# Nanobody design against a Bacillaceae helix-turn-helix protein

The target is a helix-turn-helix protein from Bacillaceae: MKKNNHNIVDNIQSLLDSDITAYKIQQSTGINRSTIGRLKKGEIEIVKLSLENALKLNQFWEEMKMEIVNNEVIETFDVNTDNIVADGEHEYVLNKITFGDGTVKYEANLEVDGLGDVYEAKQFDTEEEARNYIKEEV

The starting nanobody, numbered sequentially along its chain, is: DVQLVESGGGVVQPGGSLRLSCVASGYLFRFDIMGWYRQAPGKEREKVAHITSGGKTLYADSAKGRFTISRDESKNTVYLQMNSLRPEDTAAYYCRAFDRRIGEYYWGQGTLVTVSS

Predicted starting complex, target first:
């Protein structure tokens, strides 16, 4: 269907509406910050961008949406699984991860030596899914 | 999108050495957790060596003392140095990587190591 064109324009609009500065966008994309400033002000239409620049802006926004802005440890679990191959103390750690667009994921981390040193990880959409995964591993 | 490409496999005599490489390609890809696995014919894939997110190296008992995993962040490459190779090391070797920002594991297509006299 026609989702890709709307997604690119919507993504660029979301980037322009964000608090990300024209300077930061220039650093990451190479697009002159005066052009970014005019885009933010509506003086240049998004649909009149070159394909190359539209793709650069879209890619930058997709990367920023994947930025982890918060990581909260919910719970730790003692490990009792045969699939561990490493020396040291191991535990599963359930994390709540928040991304730059507000999306939340729940990450089950198998950590070694208790310093946040992750050996295995898996992400889930819900806390329940992550807890069920950990229960099967411990 | 993201691809891991292994290289460096081949045929070697017992006692010999091989260095495997795994190069990541893809825009803005980064390794957070990296590892080497192997699968011999008719057997399950098994862990060989890992680098944790904090850079700690971990080895299966069968690899300890003989294999060394390392990485070069500037080249998006992870290595497996294999010394003192034995016929039992004959397998397809696979690189695996995890990117926490994407939340996915990626696998290479494998490189074949054959140790035969």
């Amino acid at each position: 269907m026609k989702k890709n064109n709307h997604n690119i324009v919507d993504n660029i609009q979301s980037l322009l509406d964000s608090d990300i500065t024209a300077y930061k966008i220039q650093q990451s994309t190479g697009i002159n910050r005066s052009t970014i400033g005019r885009l933010k002000k509506g003086e240049i239409e998004i649909v009149k961008l070159s394909l190359e620049n539209a793709l650069k802006l879209n890619q930058f926004w997709e990367e920023m949406k994947m930025e982890i802005v918060n990581n909260e440890v919910i719970e730790t679990f003692d490990v009792n699984t045969d699939n561990i191959v490493a020396d040291g103390e191991h535990e599963y750690v359930l994390n709540k991860i928040t991304f730059g667009d507000g999306t939340v994921k729940y990450e089950a981390n198998l950590e070694v030596d208790g310093l946040g040193d992750v050996y295995e990880a898996k992400q889930f959409d819900t806390e329940e899914e992550a807890r069920n995964y950990i229960k099967e591993e411990v | 999108d993201v691809q891991l490409v292994e290289s460096g496999g081949g045929v070697v005599q017992p006692g010999g050495s091989l260095r495997l490489s795994c190069v990541a390609s893809g825009y803005l890809f980064r390794f957070d957790i990296m590892g080497w696995y192997r699968q011999a014919p008719g057997k399950e894939r098994e862990k060989v060596a890992h680098i944790t997110s904090g850079g700690k190296t971990l080895y299966a008992d069968s690899a300890k003392g003989r294999f060394t995993i390392s990485r070069d962040e500037s080249k998006n490459t992870v290595y497996l140095q294999m010394n003192s190779l034995r016929p039992e090391d004959t397998a397809a070797y696979y690189c695996r990587a995890f990117d926490r920002r994407i939340g996915e594991y990626y696998w290479g297509q494998g490189t074949l190591v054959t140790v035969s006299s």

All structures and binding outcomes described here are computed predictions, without experimental support.

## Round 1

With L28->M, I33->D and T52->S applied, binding to the target is predicted to be roughly maintained. Binder I33 rests against target V118, Y119 and E120, whereas aspartate only grazes the first two. Serine 52 lacks threonine's hydrogen bond to target D117, and position 28 makes no lasting contact. Binder H50 takes over from S53 in bonding to the target's V118 backbone, which may offset the losses. The starting design remains the current lead.

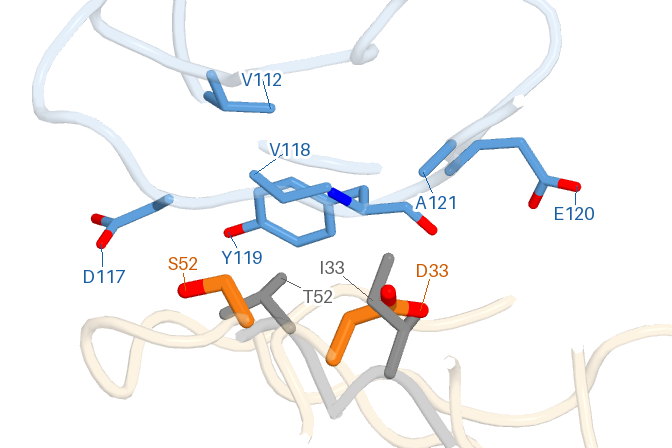
T52->S and I33->D near target D117, V118 and Y119, with old side chains gray, new ones orange and target residues blue. Each close-up shows one of several predicted models, with close polar atoms joined by dashes; the description keeps to bonds found in a majority of the models.

## Round 2

The predicted consequence of L28->M and F29->L is essentially preserved binding. Neither original CDR1 residue holds the target steadily. Methionine now reaches target E63, while leucine 29 stays unengaged. Elsewhere, binder S53 loses its hydrogen bonds to target V118, and binder H50 gains one to the Y119 backbone. Neither replacement is kept.

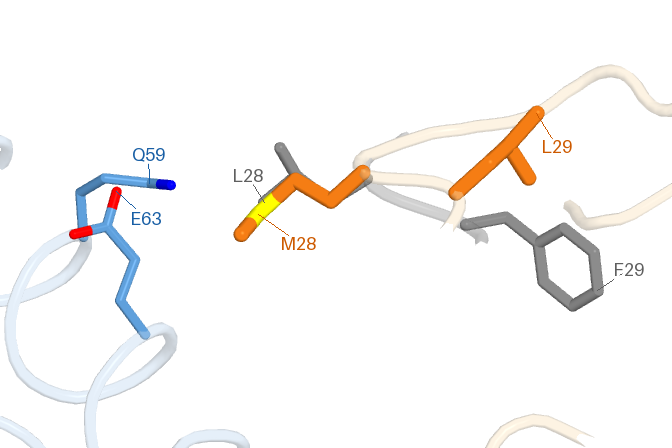
L28->M and F29->L near target Q59 and E63.

## Round 3

Within the binder, Y27->F, H50->Y and G54->L leave predicted affinity about the same. In CDR2, tyrosine 50 keeps the contact with target Y119 and adds a hydrogen bond to E120. Leucine 54 retains glycine's backbone bond to target D117 and leans on G116 and D117. Position 27 stays unengaged. The extra contacts bring no evident benefit, and the current lead stands.

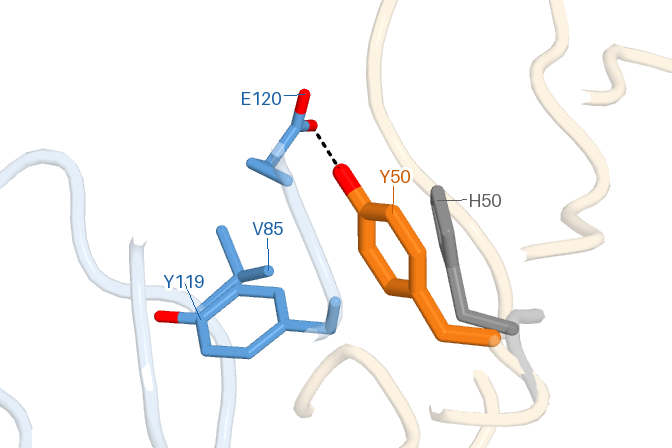
H50->Y beside target V85, Y119 and E120.

## Round 4

Combining T52->S, F98->Y and G103->S yields a binder expected to grip the target far less firmly than the current lead. No reliable bound arrangement emerges, and the variant is dropped. Serine 52 is tolerated in round 1, so suspicion falls on CDR3, where binder F98 lies against target A121 and G103 skims target Q123. An added hydroxyl or the loss of glycine's flexibility could disturb this loop.

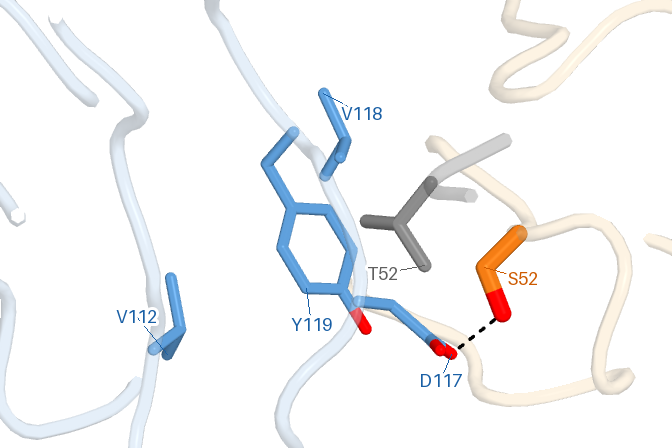
T52->S beside target D117, V118 and Y119.

## Round 5

With L58->M, F98->R and Y105->W applied, predicted binding is greatly reduced. In the current lead, which is retained, L58 touches target A86 and Y119, F98 meets A121, and Y105 hydrogen-bonds to E120 and the A121 backbone. The variant cannot be placed with confidence. Putting a charge at a nonpolar contact and removing the tyrosine hydroxyl are both plausible costs.

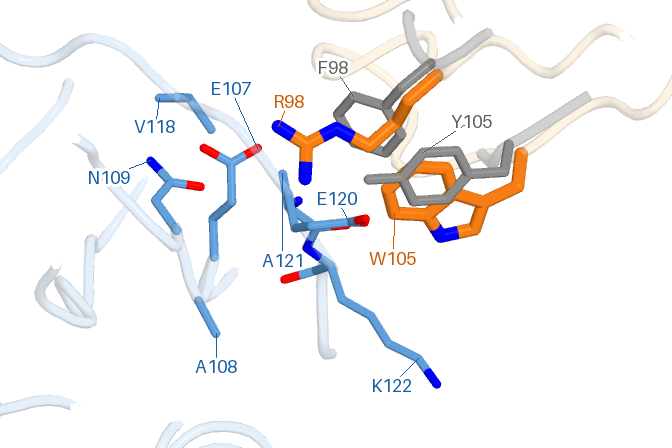
F98->R and Y105->W, overlaid on the earlier pose, near target E107, E120 and A121.

## Round 6

The computed consequence of S53->A, R100->K and R101->T is greatly weakened binding, and the set is discarded without a credible complex. Binder R100 normally touches target I68, hydrogen-bonds to N71 and forms a salt bridge with E107. Lysine keeps the charge but may lack the reach and branched head to serve them all. Alanine also removes the hydroxyl that bonds to target V118, while binder R101 has only glancing contacts to lose.

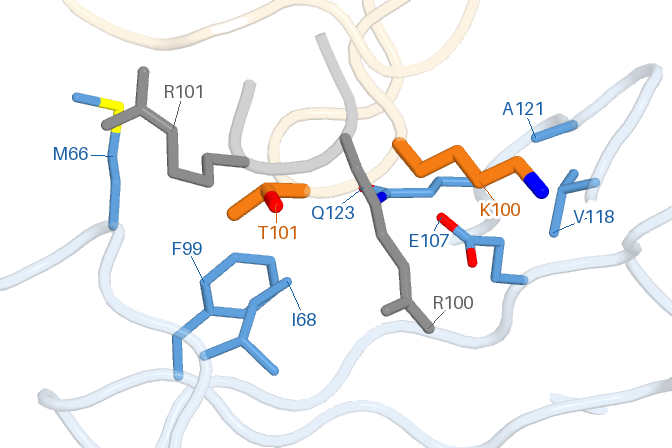
R100->K and R101->T, overlaid on the earlier pose, near target M66, I68 and E107.

## Round 7

Within the binder, L28->F, R96->Y and R101->L sharply decrease predicted affinity. Of the original residues, only R96 has a firm interaction, a salt bridge with target E120 that neutral tyrosine cannot reproduce. Its loss is a reasonable explanation, though there is no dependable structure to check. The current lead is unchanged.

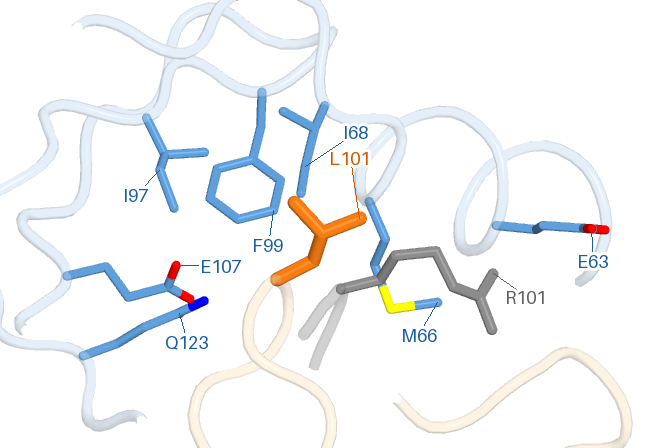
R101->L, overlaid on the earlier pose, near target M66, I68 and F99.

## Round 8

Pairing R30->V with G54->T yields a binder modelled to grip about as firmly as the current lead. Position 30 has no stable partner in either form. Threonine 54 hydrogen-bonds to target D117 in place of glycine's backbone, while binder T52 and S53 lose some contact with the adjoining target residues. The pair is not adopted.

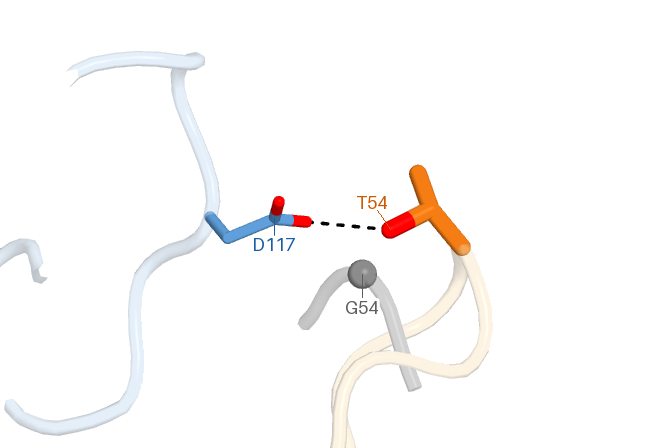
G54->T beside target D117.

## Round 9

With I33->D, G54->T and F98->W applied, binding is predicted to be enhanced. Where phenylalanine touches only target A121, the larger tryptophan spreads across the strand residues E107, A121, K122 and Q123. Aspartate 33 keeps only the contact with target V118, and threonine 54 again bonds to D117. Both have appeared in neutral rounds, so tryptophan is a plausible contributor, but its effect is not isolated. All three enter the current lead.

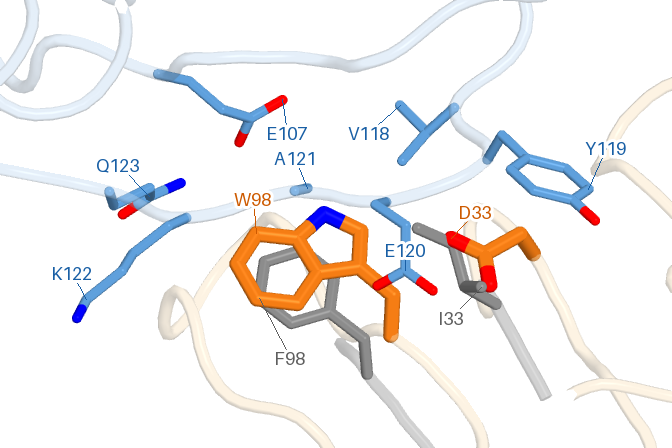
F98->W and I33->D near target E107, V118, A121, K122 and Q123.

## Round 10

The expected consequence of R100->Q, G103->L and Y105->R is much weaker binding, with no trustworthy pose. Glutamine cannot keep binder R100's salt bridge to target E107. Leucine adds bulk near target Q123, and arginine replaces a tyrosine bonded to the target's A121 backbone. Any of these could unsettle CDR3, and none is kept.

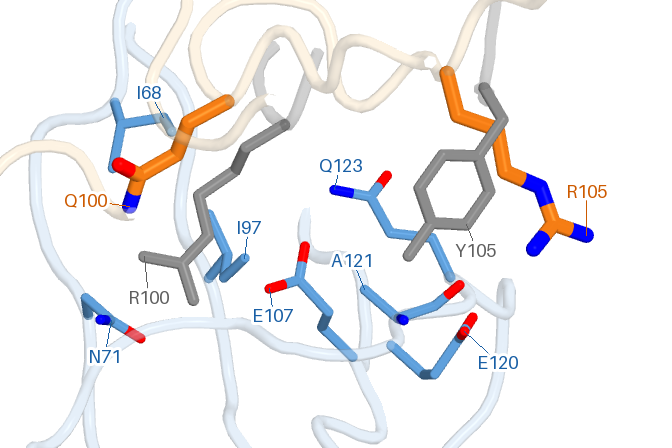
R100->Q and Y105->R, overlaid on the earlier pose, near target E107, E120 and A121.

## Round 11

Within the binder, T52->S and D99->N increase predicted affinity. Serine preserves threonine's hydrogen bond and contact with target D117, and position 99 has no steady partner before or after, so direct contacts do not explain the gain. Elsewhere, binder H50 meets target L115, binder K56 bonds to the target's G116 backbone, and binder R101 settles against target F99. Removing a negative charge might also suit this acidic surface. Both replacements are carried forward.

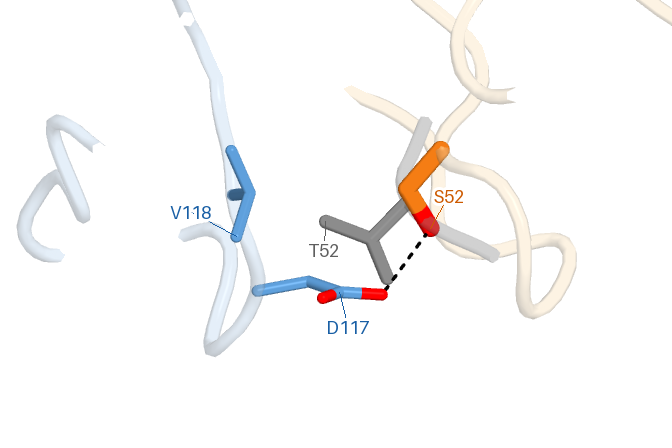
T52->S beside target D117 and V118.

## Round 12

Introducing L28->M, R30->V and S53->G yields a binder predicted to hold about as firmly as the current lead. Binder L28 now lies against target E62 and E63, whereas methionine only brushes E62 and M66. Binder R30 and S53 have little contact to give up. Binder W98 regains target E107 as R100 loses some of its contacts, a seemingly even exchange. The current lead stays.

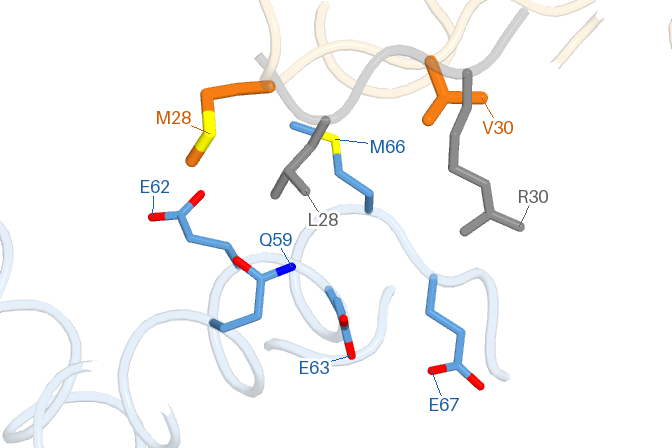
L28->M and R30->V near target E62, E63, M66 and E67.

## Round 13

With S52->M, R101->P and G103->R applied, modelled binding is severely reduced, and the variant, lacking a convincing pose, is set aside. By now binder R101 touches target M66 and F99, bonds to the K65 backbone and forms a salt bridge with target D101. Proline would remove that charge and constrain the loop. Methionine 52 also lacks the hydroxyl for target D117, and arginine 103 may crowd target Q123.

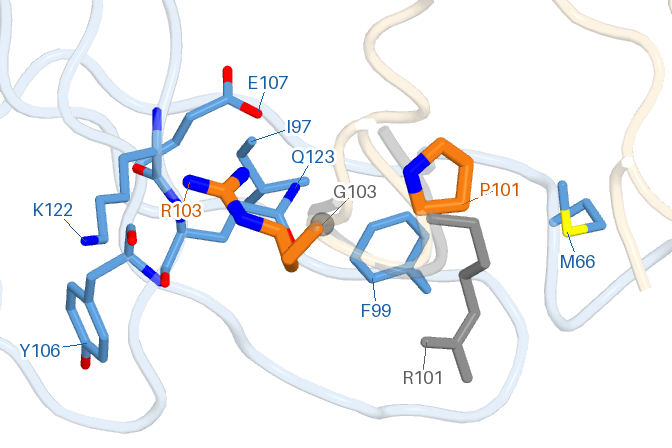
R101->P and G103->R, overlaid on the earlier pose, near target M66, F99 and Q123.

## Round 14

The predicted consequence of D33->S, K56->A and G103->D is far weaker binding, so the current lead holds. Alanine is probably too short to copy binder K56's contact with target L115 and cannot supply its side-chain bond to G116. Binder D33 and G103 touch the target only lightly, although glycine may matter for loop shape. No well-defined complex is available to distinguish these causes.

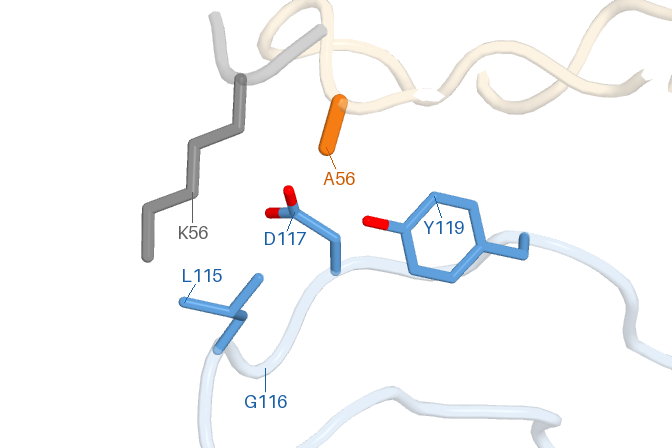
K56->A beside target L115, G116 and D117.

## Round 15

Within the binder, W98->Y, I102->S and Y105->F greatly decrease computed affinity. Tyrosine 98 hydrogen-bonds to target E107 but gives up tryptophan's coverage of K122 and Q123. Phenylalanine 105 rests on target E120 and A121 without the bond to the A121 backbone, and position 102 stays marginal. Binder D33 also comes close to the like-charged target D117. These costs apparently outweigh the new contacts, and the variant is rejected.

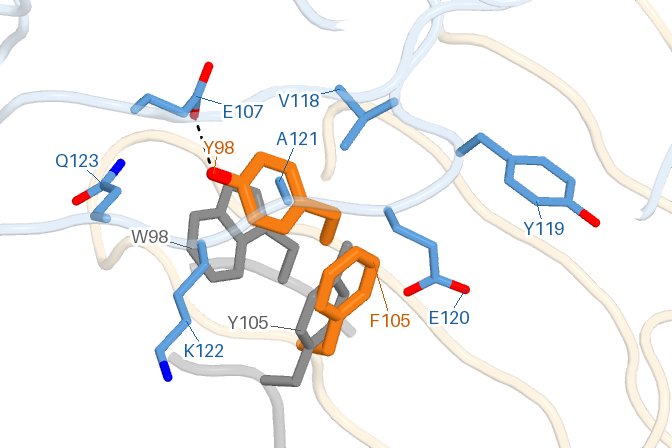
W98->Y and Y105->F near target E107, E120, A121, K122 and Q123.

## Round 16

Combining T54->D, K56->V and Y105->V yields a binder expected to grip less firmly than the current lead. Positions 54 and 56 let go of the target's L115, G116 and D117 loop, perhaps partly because the new aspartate repels D117. Valine 105 touches target Y119 and E120 instead of bonding to A121. The binder shifts, bringing its Y37 against target D117 and Y119. None of these replacements is retained.

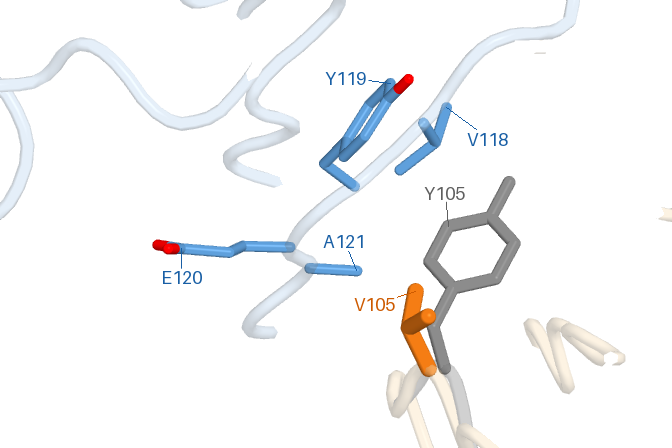
Y105->V near target Y119, E120 and A121, with the old binder overlaid on the new pose.

## Round 17

With L28->M, F29->L and F31->I applied, predicted binding is enhanced. Position 28 moves from target E62 and E63 to the helix residue M66, a suitably nonpolar partner for methionine. Leucine 29 also brushes M66, position 31 remains unengaged, and binder R101 gains a hydrogen bond to target T103. The first two replacements are neutral in round 2, so the benefit may depend on isoleucine 31 or on the intervening changes. This variant becomes the current lead.

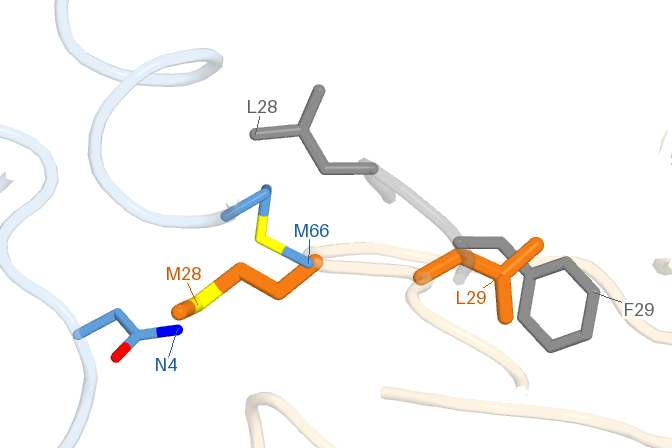
L28->M and F29->L near target N4 and M66, with the old binder overlaid on the new pose.

## Round 18

The modelled consequence of Y27->L, D33->F and G103->N is greatly weakened binding, with no reliable placement on the target. Binder Y27 lies against target N4 and E62 and gives E62 a hydrogen bond that leucine cannot. Phenylalanine 33 may crowd target Y119, and the binder again loses glycine 103. The replacements are discarded.

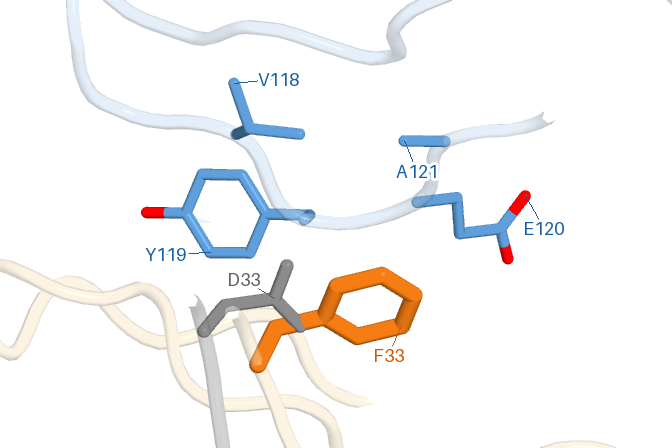
D33->F near target V118, Y119 and E120.

## The final design and the target's preferences

The best design is that of round 17, predicted to bind far better than the start and with a confidently modelled interface. It carries L28->M, F29->L, F31->I, I33->D, T52->S, G54->T, F98->W and D99->N.

Its sequence is: DVQLVESGGGVVQPGGSLRLSCVASGYMLRIDDMGWYRQAPGKEREKVAHISSTGKTLYADSAKGRFTISRDESKNTVYLQMNSLRPEDTAAYYCRAWNRRIGEYYWGQGTLVTVSS

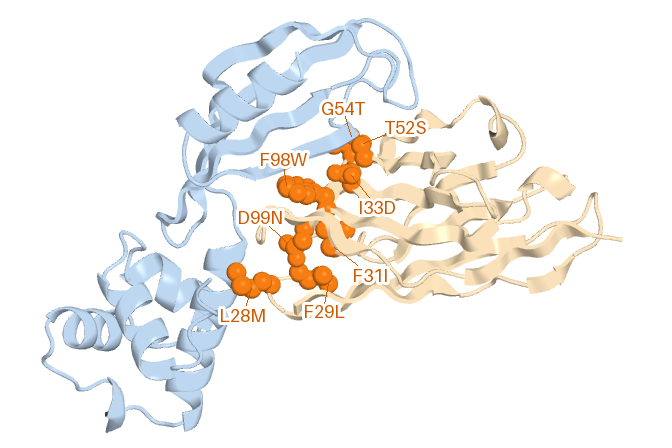
The final complex, with the target pale blue, the binder pale orange and side chains that differ from the start shown as orange spheres.

In CDR3, the predictions favor arginines at binder positions 96, 100 and 101, paired respectively with target E120, E107 and D101. They also favor a broad tryptophan at 98 over target A121 to Q123, and a tyrosine at 105 whose hydroxyl reaches the A121 backbone.

In CDR2, small hydroxyl-bearing residues at 52 and 54 suit target D117, while binder H50, K56 and L58 together cover target L115 and Y119. In CDR1, tyrosine 27 and methionine 28 meet the target helix at E62 and M66. Binder positions 30 and 53 appear more forgiving, accepting valine and glycine respectively.

The predictions disfavor removing those arginines or binder K56 and Y105, placing tyrosine or arginine at 98, and setting an acid beside target D117. Every variant that replaces binder G103 fares far worse, which suggests keeping glycine there despite its slight contact. Because all replacements are tested in groups, each of these single-position preferences remains an inference.